# Editing a helical minibinder against Shewanella TonB

The starting design is a 92-residue minibinder with two long helices joined by a short loop. Its target is the energy transducer TonB from an unclassified Shewanella, possibly just one domain of the protein.

Target sequence: MKILLLFVVVLLATPQISEAKTRNVYGEVVVTDVEANSATHWQRERQEQPVYPIELARGGVQGCSIVSFDISAGGDTENVEVISSVPNKHLGKYTKKIVKKWNWQSVNDEVITSLEKRTFRIDYCLGGESAAATAAQCKAQVLLNCS

Starting binder: SIDIDIITTIIAIIIKTILTKQITILRRRLRRLRRQLRETIKRMKENENLTKQEQNRYFQEIRRLDEQIRQVRQQIRQLQIALILTILIALW

A model of the two together, with the target as the first chain:
Amino acid sequence: MKILLLFVVVLLATPQISEAKTRNVYGEVVVTDVEANSATHWQRERQEQPVYPIELARGGVQGCSIVSFDISAGGDTENVEVISSVPNKHLGKYTKKIVKKWNWQSVNDEVITSLEKRTFRIDYCLGGESAAATAAQCKAQVLLNCS
Amino acid sequence: SIDIDIITTIIAIIIKTILTKQITILRRRLRRLRRQLRETIKRMKENENLTKQEQNRYFQEIRRLDEQIRQVRQQIRQLQIALILTILIALW
């Protein structure tokens, strides 16, 4: 009896040969200027997509956040406020960190003396096994309600 | 019978020794994988000028390492359960 049980334990401890295929997962961060149709004095110095926060990517977290902030006369981002964060506060937290690092340059090299308030939406999407599949899923993500 | 109990005890000790050695080997691999993961994340964060392709390559590598870590942790858990069962059977 005990010897049979010991053999059963050894068999259960045997690693199963499982070919778990690693799925490629591409991530995309989509920046949307909520006031894109408004006249504005500032544009971002670097317009490339932000890096997907690795903590969100590792957790498989998708969603969106809406933030507002001021652009100072020196082109610095100030007073960042998270207006919404779906599905939870964690996206807003990372969005705030992303936006705080943004620097701005004047559109026409004008001297700007007043604060400009801006509102941006940041979408986070994890797609399929290709960049094209991820881009298609991100088109759907940016249409979702972010409130 | 005393002879069967002695044989059973010897077999349990051998199984315990093998399982303990395997757990040690897997824990070393787990430390190596975790170090690789930390180094990969560090390299990604140090590069402020990542292209979209470079970002995707880092995400793929990090996901590969996360999967390997998860698999090794599962294997360790299975061996730990087998080790506990071996000890309980031997004491019975």

The binder meets the target in two regions. Near the binder's ends, Thr8, Ile11, Ile15, Leu85 and Ile89 lie against the target's greasy N-terminal helix. Nearer the loop, binder Ile41, Met44, Phe59 and Ile62 gather around target Ile54, while Asn56, Gln60 and Arg63 follow the target from Asn24 to Tyr26. Salt bridges link binder Lys45, Lys52 and Asp66 to target Glu55, Glu28 and Arg58, respectively.

All structures and binding changes here are computed predictions, not lab measurements. Each variant is built on and compared with the best design so far, called the parent.

## L79M

Q: Binder Leu79, in the second helix, rests against target Ala13. What does a more flexible methionine do there?

A: Predicted binding is about the same. Met79 only grazes Ala13, suggesting that this small contact matters little. Elsewhere, binder Lys52 picks up hydrogen bonds to target Gln49 and the Gly27 backbone, with no net benefit. The parent stays.

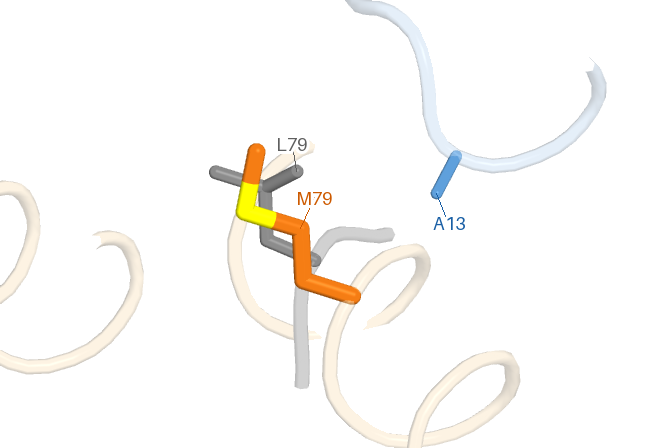
L79M beside target Ala13, with the old side chain gray, the new one orange and the target blue, as in all the close-ups. Here and below, any dashes link polar atoms that lie close in one sampled model; a bond that most other predictions lack is treated as absent in the text.

## L37I

Q: In the first helix, binder Leu37 just brushes target Arg58. Does it matter if it becomes isoleucine?

A: The ranking holds steady, and the edit is dropped. Ile37 is equally marginal against Arg58, so moving the side chain's branch point probably changes little that the target can feel.

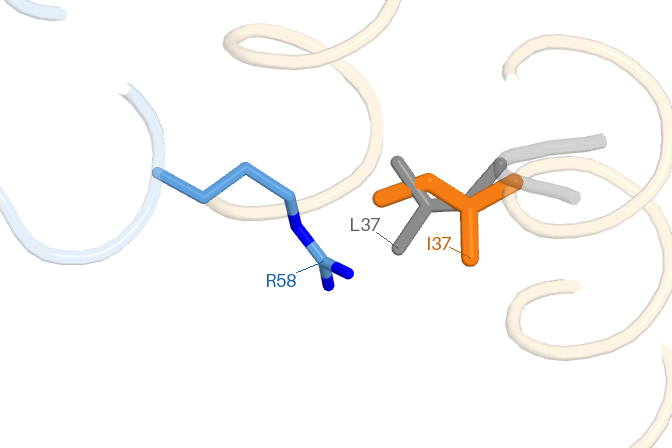
L37I near target Arg58.

## N56Y

Q: Binder Asn56, early in the second helix, lies against target Tyr26. How does a tyrosine fare in its place?

A: It comes out level in the prediction. Aromatic rings can stack, but Tyr56 hardly reaches Tyr26, so the extra surface seems to go unused. The parent keeps asparagine.

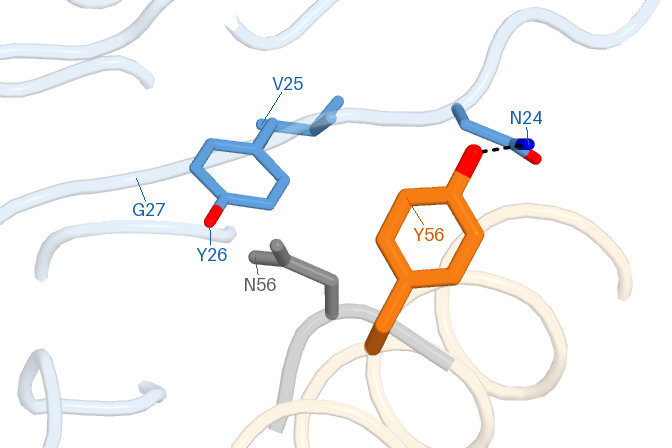
N56Y with target Asn24 through Gly27.

## N56Q and A82T

Q: Binder Asn56 contacts target Tyr26, and binder Ala82, farther along the same helix, contacts target Ala13. What if they grow to glutamine and threonine?

A: There is no real predicted change, and neither edit is kept. Gln56 stays against Tyr26, while Thr82 reaches both Val9 and Ala13. Binder Ile89 also gains target Val9, but binder Ala12 and Leu79 lose target Leu6 and Ala13, respectively. The packing looks redistributed more than improved.

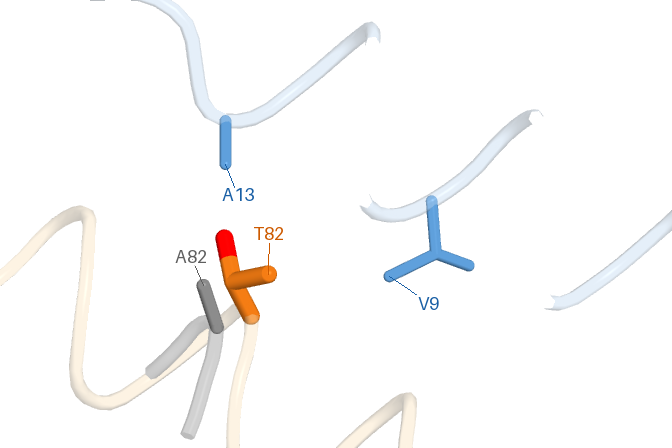
A82T with target Val9 and Ala13.

## T86I

Q: Binder Thr86, late in the second helix, skims target Leu6 and Val9. What comes of replacing it with the nonpolar isoleucine?

A: The variant ranks alongside the parent, which stays. Ile86 settles against both residues, a good chemical match, but binder Ile15 loses target Leu6. One contact may simply be traded for another.

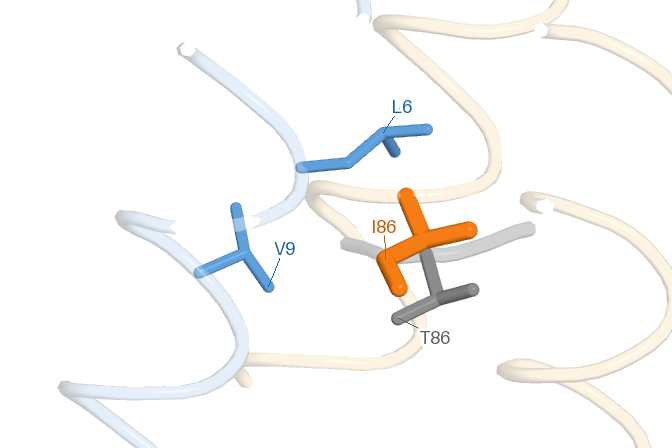
T86I with target Leu6 and Val9.

## L85N

Q: Binder Leu85 sits against Val9 on the target's N-terminal helix. What happens with a polar asparagine there?

A: Predicted binding is essentially unchanged. Asn85 still touches Val9, so this contact apparently does not depend on a greasy side chain. With nothing gained, leucine remains.

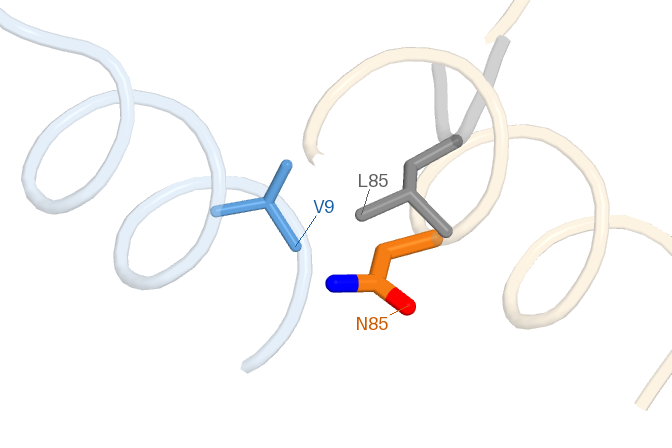
L85N beside target Val9.

## I7L

Q: Binder Ile7, near the start of the first helix, has no consistent contact with the target. Does leucine change the picture?

A: The prediction is a tie, and the parent stands. Leu7 does reach target Ile3, but one more nonpolar contact at this edge seems to add little.

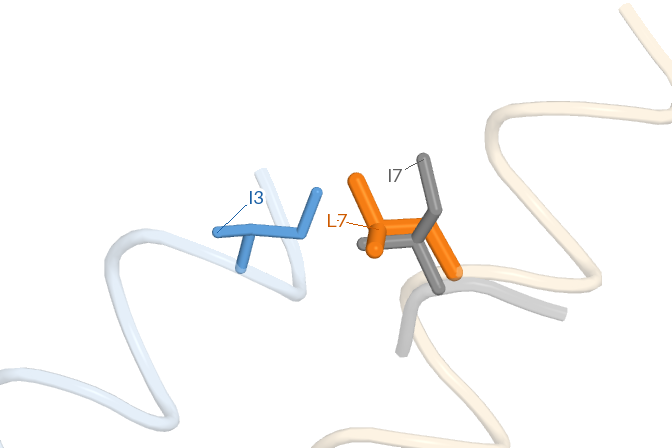
I7L beside target Ile3.

## K45V and I89M

Q: Binder Lys45, near the end of the first helix, forms a salt bridge with target Glu55. Binder Ile89 nestles among target Lys2, Leu5 and Leu6. How do valine at 45 and methionine at 89 fare together?

A: This is a predicted loss, and the pair is discarded. The variant cannot be placed reliably on the target, so its contacts are unknown. Valine cannot form the salt bridge, and methionine may fit less snugly than isoleucine. Either or both could be responsible.

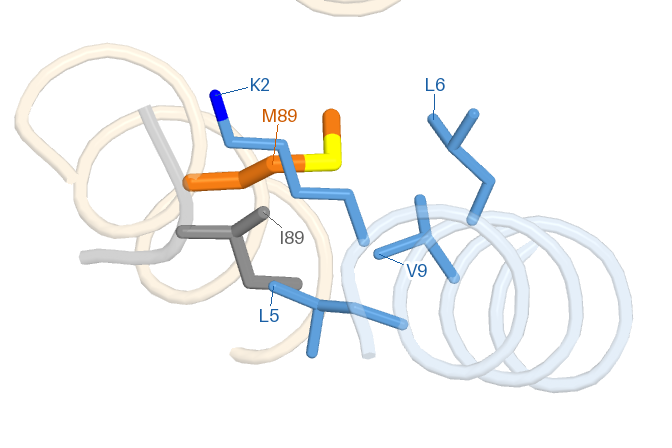
I89M with target Lys2, Leu5, Leu6 and Val9.

## T8W and I62L

Q: Binder Thr8 touches target Lys2 and Ile3, while binder Ile62 lies against target Ile54 and Arg58. What do tryptophan at 8 and leucine at 62 bring?

A: The variant ranks worse and is set aside. Its position on the target is too uncertain to read contacts from. Tryptophan's bulk might crowd the N-terminal helix, or leucine might sit poorly by Ile54, but the two effects cannot be separated.

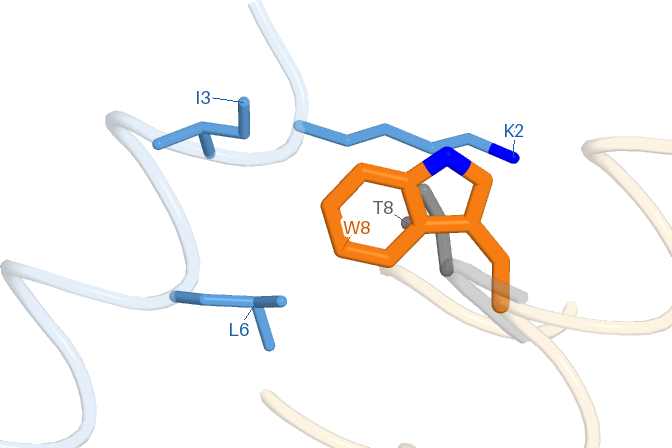
T8W with target Lys2, Ile3 and Leu6.

## N56F

Q: Binder Asn56 still faces target Tyr26. What about phenylalanine, a ring without tyrosine's hydroxyl?

A: Predicted binding hardly moves, so the parent is retained. Phe56 lies against Tyr26, and binder Lys52 gains a hydrogen bond to target Gln49. Amides and rings perform alike at 56, which suggests a permissive position.

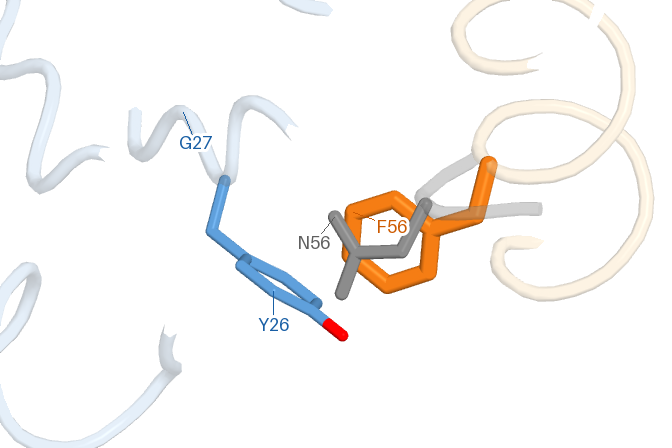
N56F with target Tyr26 and Gly27.

## A12S and K45F

Q: Binder Ala12 touches target Leu6, and binder Lys45 pairs with target Glu55. What follows when they become serine and phenylalanine?

A: The pair comes out behind in the prediction and is dropped. No dependable bound arrangement emerges. Both variants that remove the charge at 45 have now lost ground, which hints that the salt bridge matters. Still, each carries another edit, and serine's hydroxyl may be unwelcome beside Leu6.

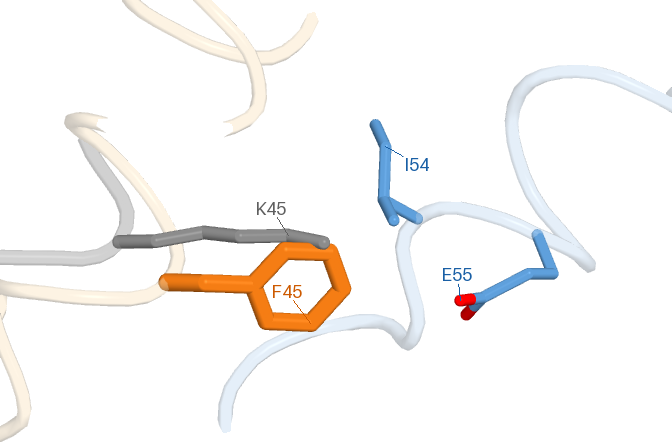
K45F with target Ile54 and Glu55.

## Q60T

Q: Binder Gln60, in the second helix, contacts target Asn24 and hydrogen bonds to target Tyr26. How does the shorter threonine compare?

A: Q60T gives a predicted gain and becomes the parent. Thr60 keeps the Asn24 contact and now hydrogen bonds to the backbone of target Val25, while binder Gln55 loses target Val51. A short side chain bonded to the main chain has little flexibility to give up, which may explain the advantage.

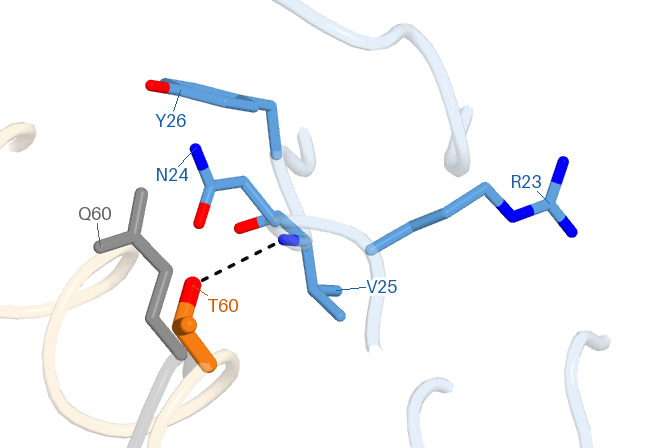
Q60T with target Arg23 through Tyr26.

## F59L

Q: In the new parent, binder Phe59 sits among target Val25, Tyr52, Ile54 and Ala57. What is the effect of exchanging its ring for leucine?

A: Predicted binding is far stronger, and F59L is carried forward. Leu59 keeps Val25 and Ala57 but leaves Tyr52 and Ile54. Nearby, binder Lys45 gains target Ile54 and binder Asn56 gains target Val25, though binder Ile62 loses Ile54. These shifts alone don't explain so large a gain. Plausibly, the ring is too bulky for this nonpolar hollow, and leucine lets the surrounding residues seat better.

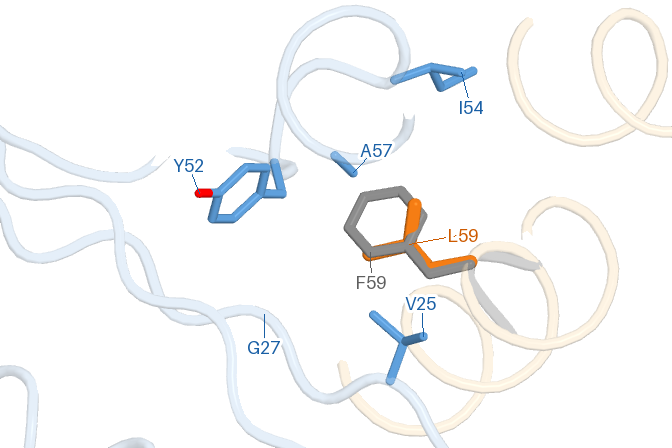
F59L with target Val25, Gly27, Tyr52, Ile54 and Ala57.

## M44Y and K52R

Q: On either side of the binder's loop, Met44 touches target Ile54, and Lys52 forms a salt bridge with target Glu28. What do tyrosine at 44 and arginine at 52 do together?

A: The variant ranks better, and both edits join the parent. Tyr44 covers target Val51 and Ile54 and hydrogen bonds to the Tyr52 backbone. Arg52 leaves Glu28 to lie along target Gln49, hydrogen bonding to it and to the backbone at Gln49 and Pro50. Binder Ile62 also regains Ile54. Both new side chains offer donors to an exposed target loop, a likely benefit, though neither can be credited alone.

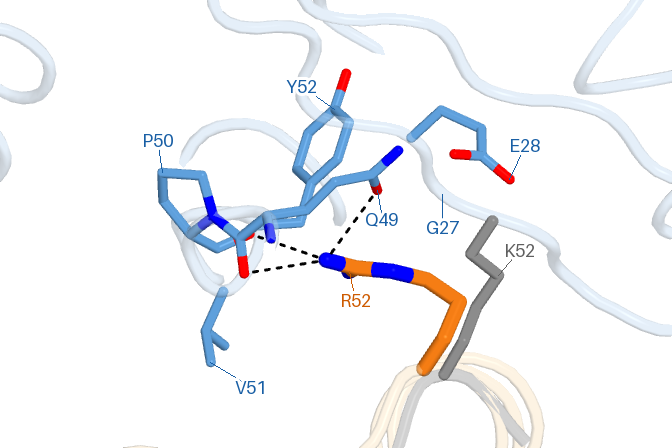
K52R with target Gly27, Glu28 and Gln49 through Tyr52.

## E48Y

Q: Glu48, in the binder's loop, makes a salt bridge with target Lys101 in the current parent. What if it becomes tyrosine?

A: The prediction shows no clear difference, and glutamate stays. Tyr48 makes only glancing contact with Lys101. The lost charge pair is probably worth little, as is common where water competes for both partners.

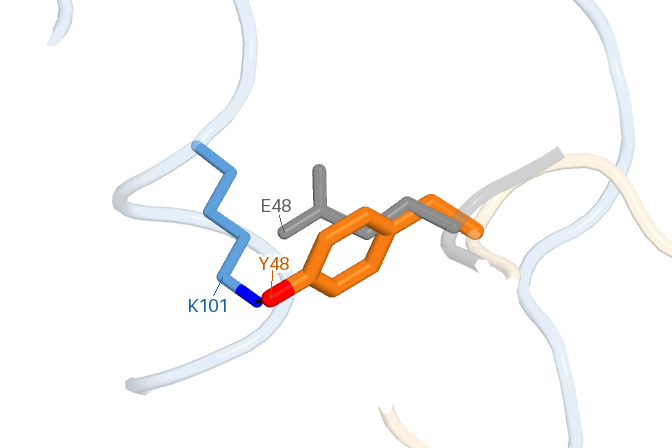
E48Y near target Lys101.

## I62V

Q: Binder Ile62 leans on target Ile54 and Arg58. How does valine, one carbon smaller, perform?

A: It ranks even with the parent and is not adopted. Val62 holds both contacts, so the branched base that it shares with isoleucine may be enough.

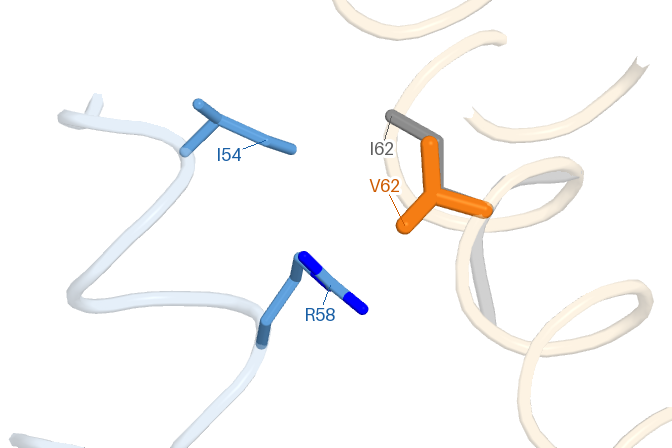
I62V with target Ile54 and Arg58.

## R52A and A82I

Q: Binder Arg52 hydrogen bonds to target Gln49 and Pro50, and binder Ala82 touches target Ala13. What results from alanine at 52 and isoleucine at 82?

A: Predicted binding stays about where it was, and the parent is unchanged. Ala52 has no lasting target contact. Ile82 reaches target Val9 and Ala13, while binder Leu79 loses Ala13. Either the arginine's hydrogen bonds are dispensable or Ile82 makes up for them.

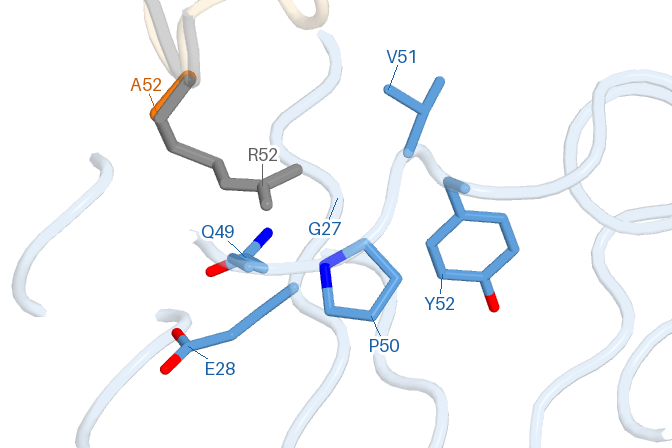
R52A with target Gly27, Glu28 and Gln49 through Tyr52.

## K45R and L59M

Q: Binder Lys45 touches target Ile54 and pairs with Glu55, while binder Leu59 fits against target Val25 and Ala57. How do arginine at 45 and methionine at 59 compare?

A: Predicted binding is weaker, so neither is kept. Arg45 preserves lysine's contacts, and Met59 extends to target Tyr52. Binder Gln55 gains target Val51 and binder Trp92 gains target Leu5. However, binder Ile41 loses target Ile54, binder Leu50 loses Val51, and Gln55 loses its hydrogen bond to the target's Gly27 backbone. Like phenylalanine, methionine reaches Tyr52 and may disturb the fit, but the arginine could also be at fault.

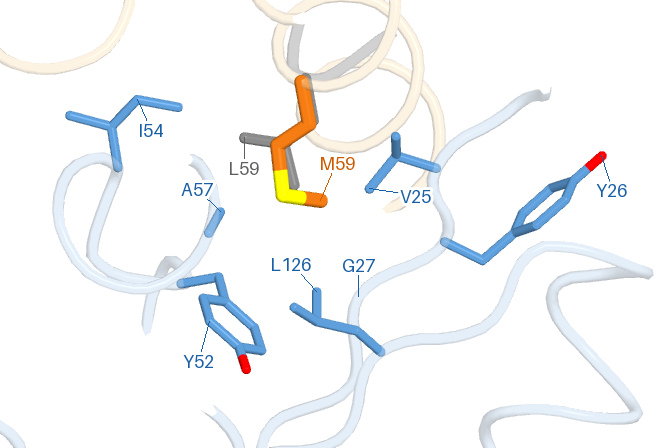
L59M with surrounding target residues, including Val25, Tyr52, Ile54 and Ala57.

## N56D

Q: Binder Asn56 now touches target Tyr26 and hydrogen bonds to the Gly27 backbone. What does a negatively charged aspartate do?

A: The variant finishes level in the prediction and is not kept. Asp56 retains both interactions, probably because it shares asparagine's shape and can accept a hydrogen bond. Far away, binder Trp92 stops resting against target Lys2.

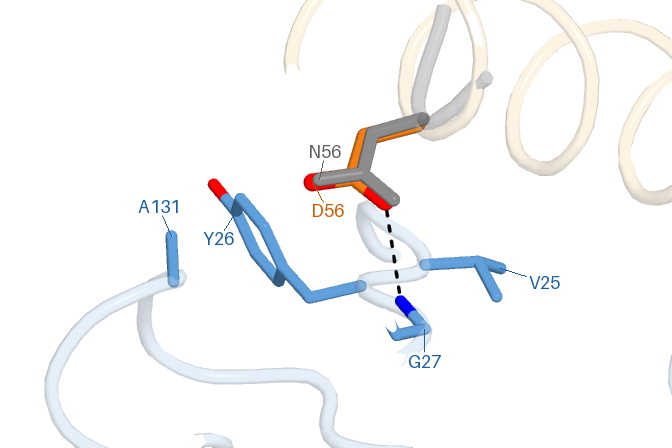
N56D with target Val25, Tyr26, Gly27 and Ala131.

## The best design

The best design carries M44Y, K52R, F59L and Q60T. It ranks far better than the start, and its interface is predicted with confidence.

Final binder: SIDIDIITTIIAIIIKTILTKQITILRRRLRRLRRQLRETIKRYKENENLTRQEQNRYLTEIRRLDEQIRQVRQQIRQLQIALILTILIALW

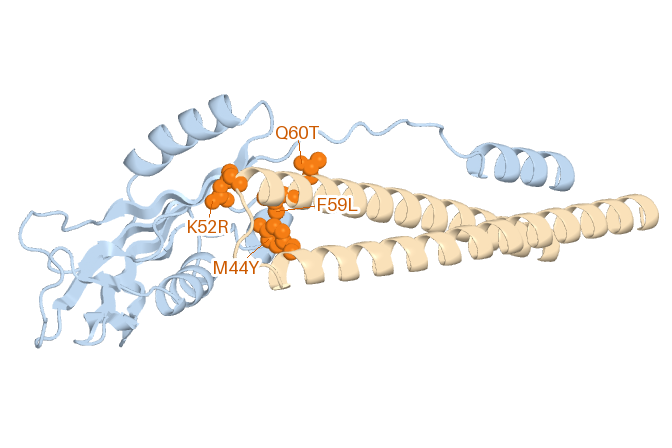
The whole final complex, with the target pale blue, the binder pale orange and the side chains that differ from the start as orange spheres.

## What this target wants from a binder

The predictions favor a close fit around target Val25, Ile54 and Ala57. Binder position 59 does best with a compact, nonpolar leucine, and 60 with a short threonine that can hydrogen bond to the target backbone. Tyr44 and Arg52 are favored as a pair along target Gln49 to Tyr52, although the arginine may be replaceable. At 62, either isoleucine or valine serves.

Lys45, opposite target Glu55, is prudent to keep. Every variant replacing it ranks worse, even one that preserves the charge, though it is never edited alone.

Along the target's N-terminal helix, binder Thr8, Ile11, Ala12, Ile15 and Ile89 supply mostly nonpolar packing, and adding more at 7, 82 or 86 brings no evident predicted gain. Positions 37, 48, 56, 79 and 85 tolerate the substitutions tried.

The predictions argue most clearly against phenylalanine at 59. Methionine at 59 or 89, tryptophan at 8, serine at 12 and leucine at 62 also call for caution, though each appears only in a losing pair.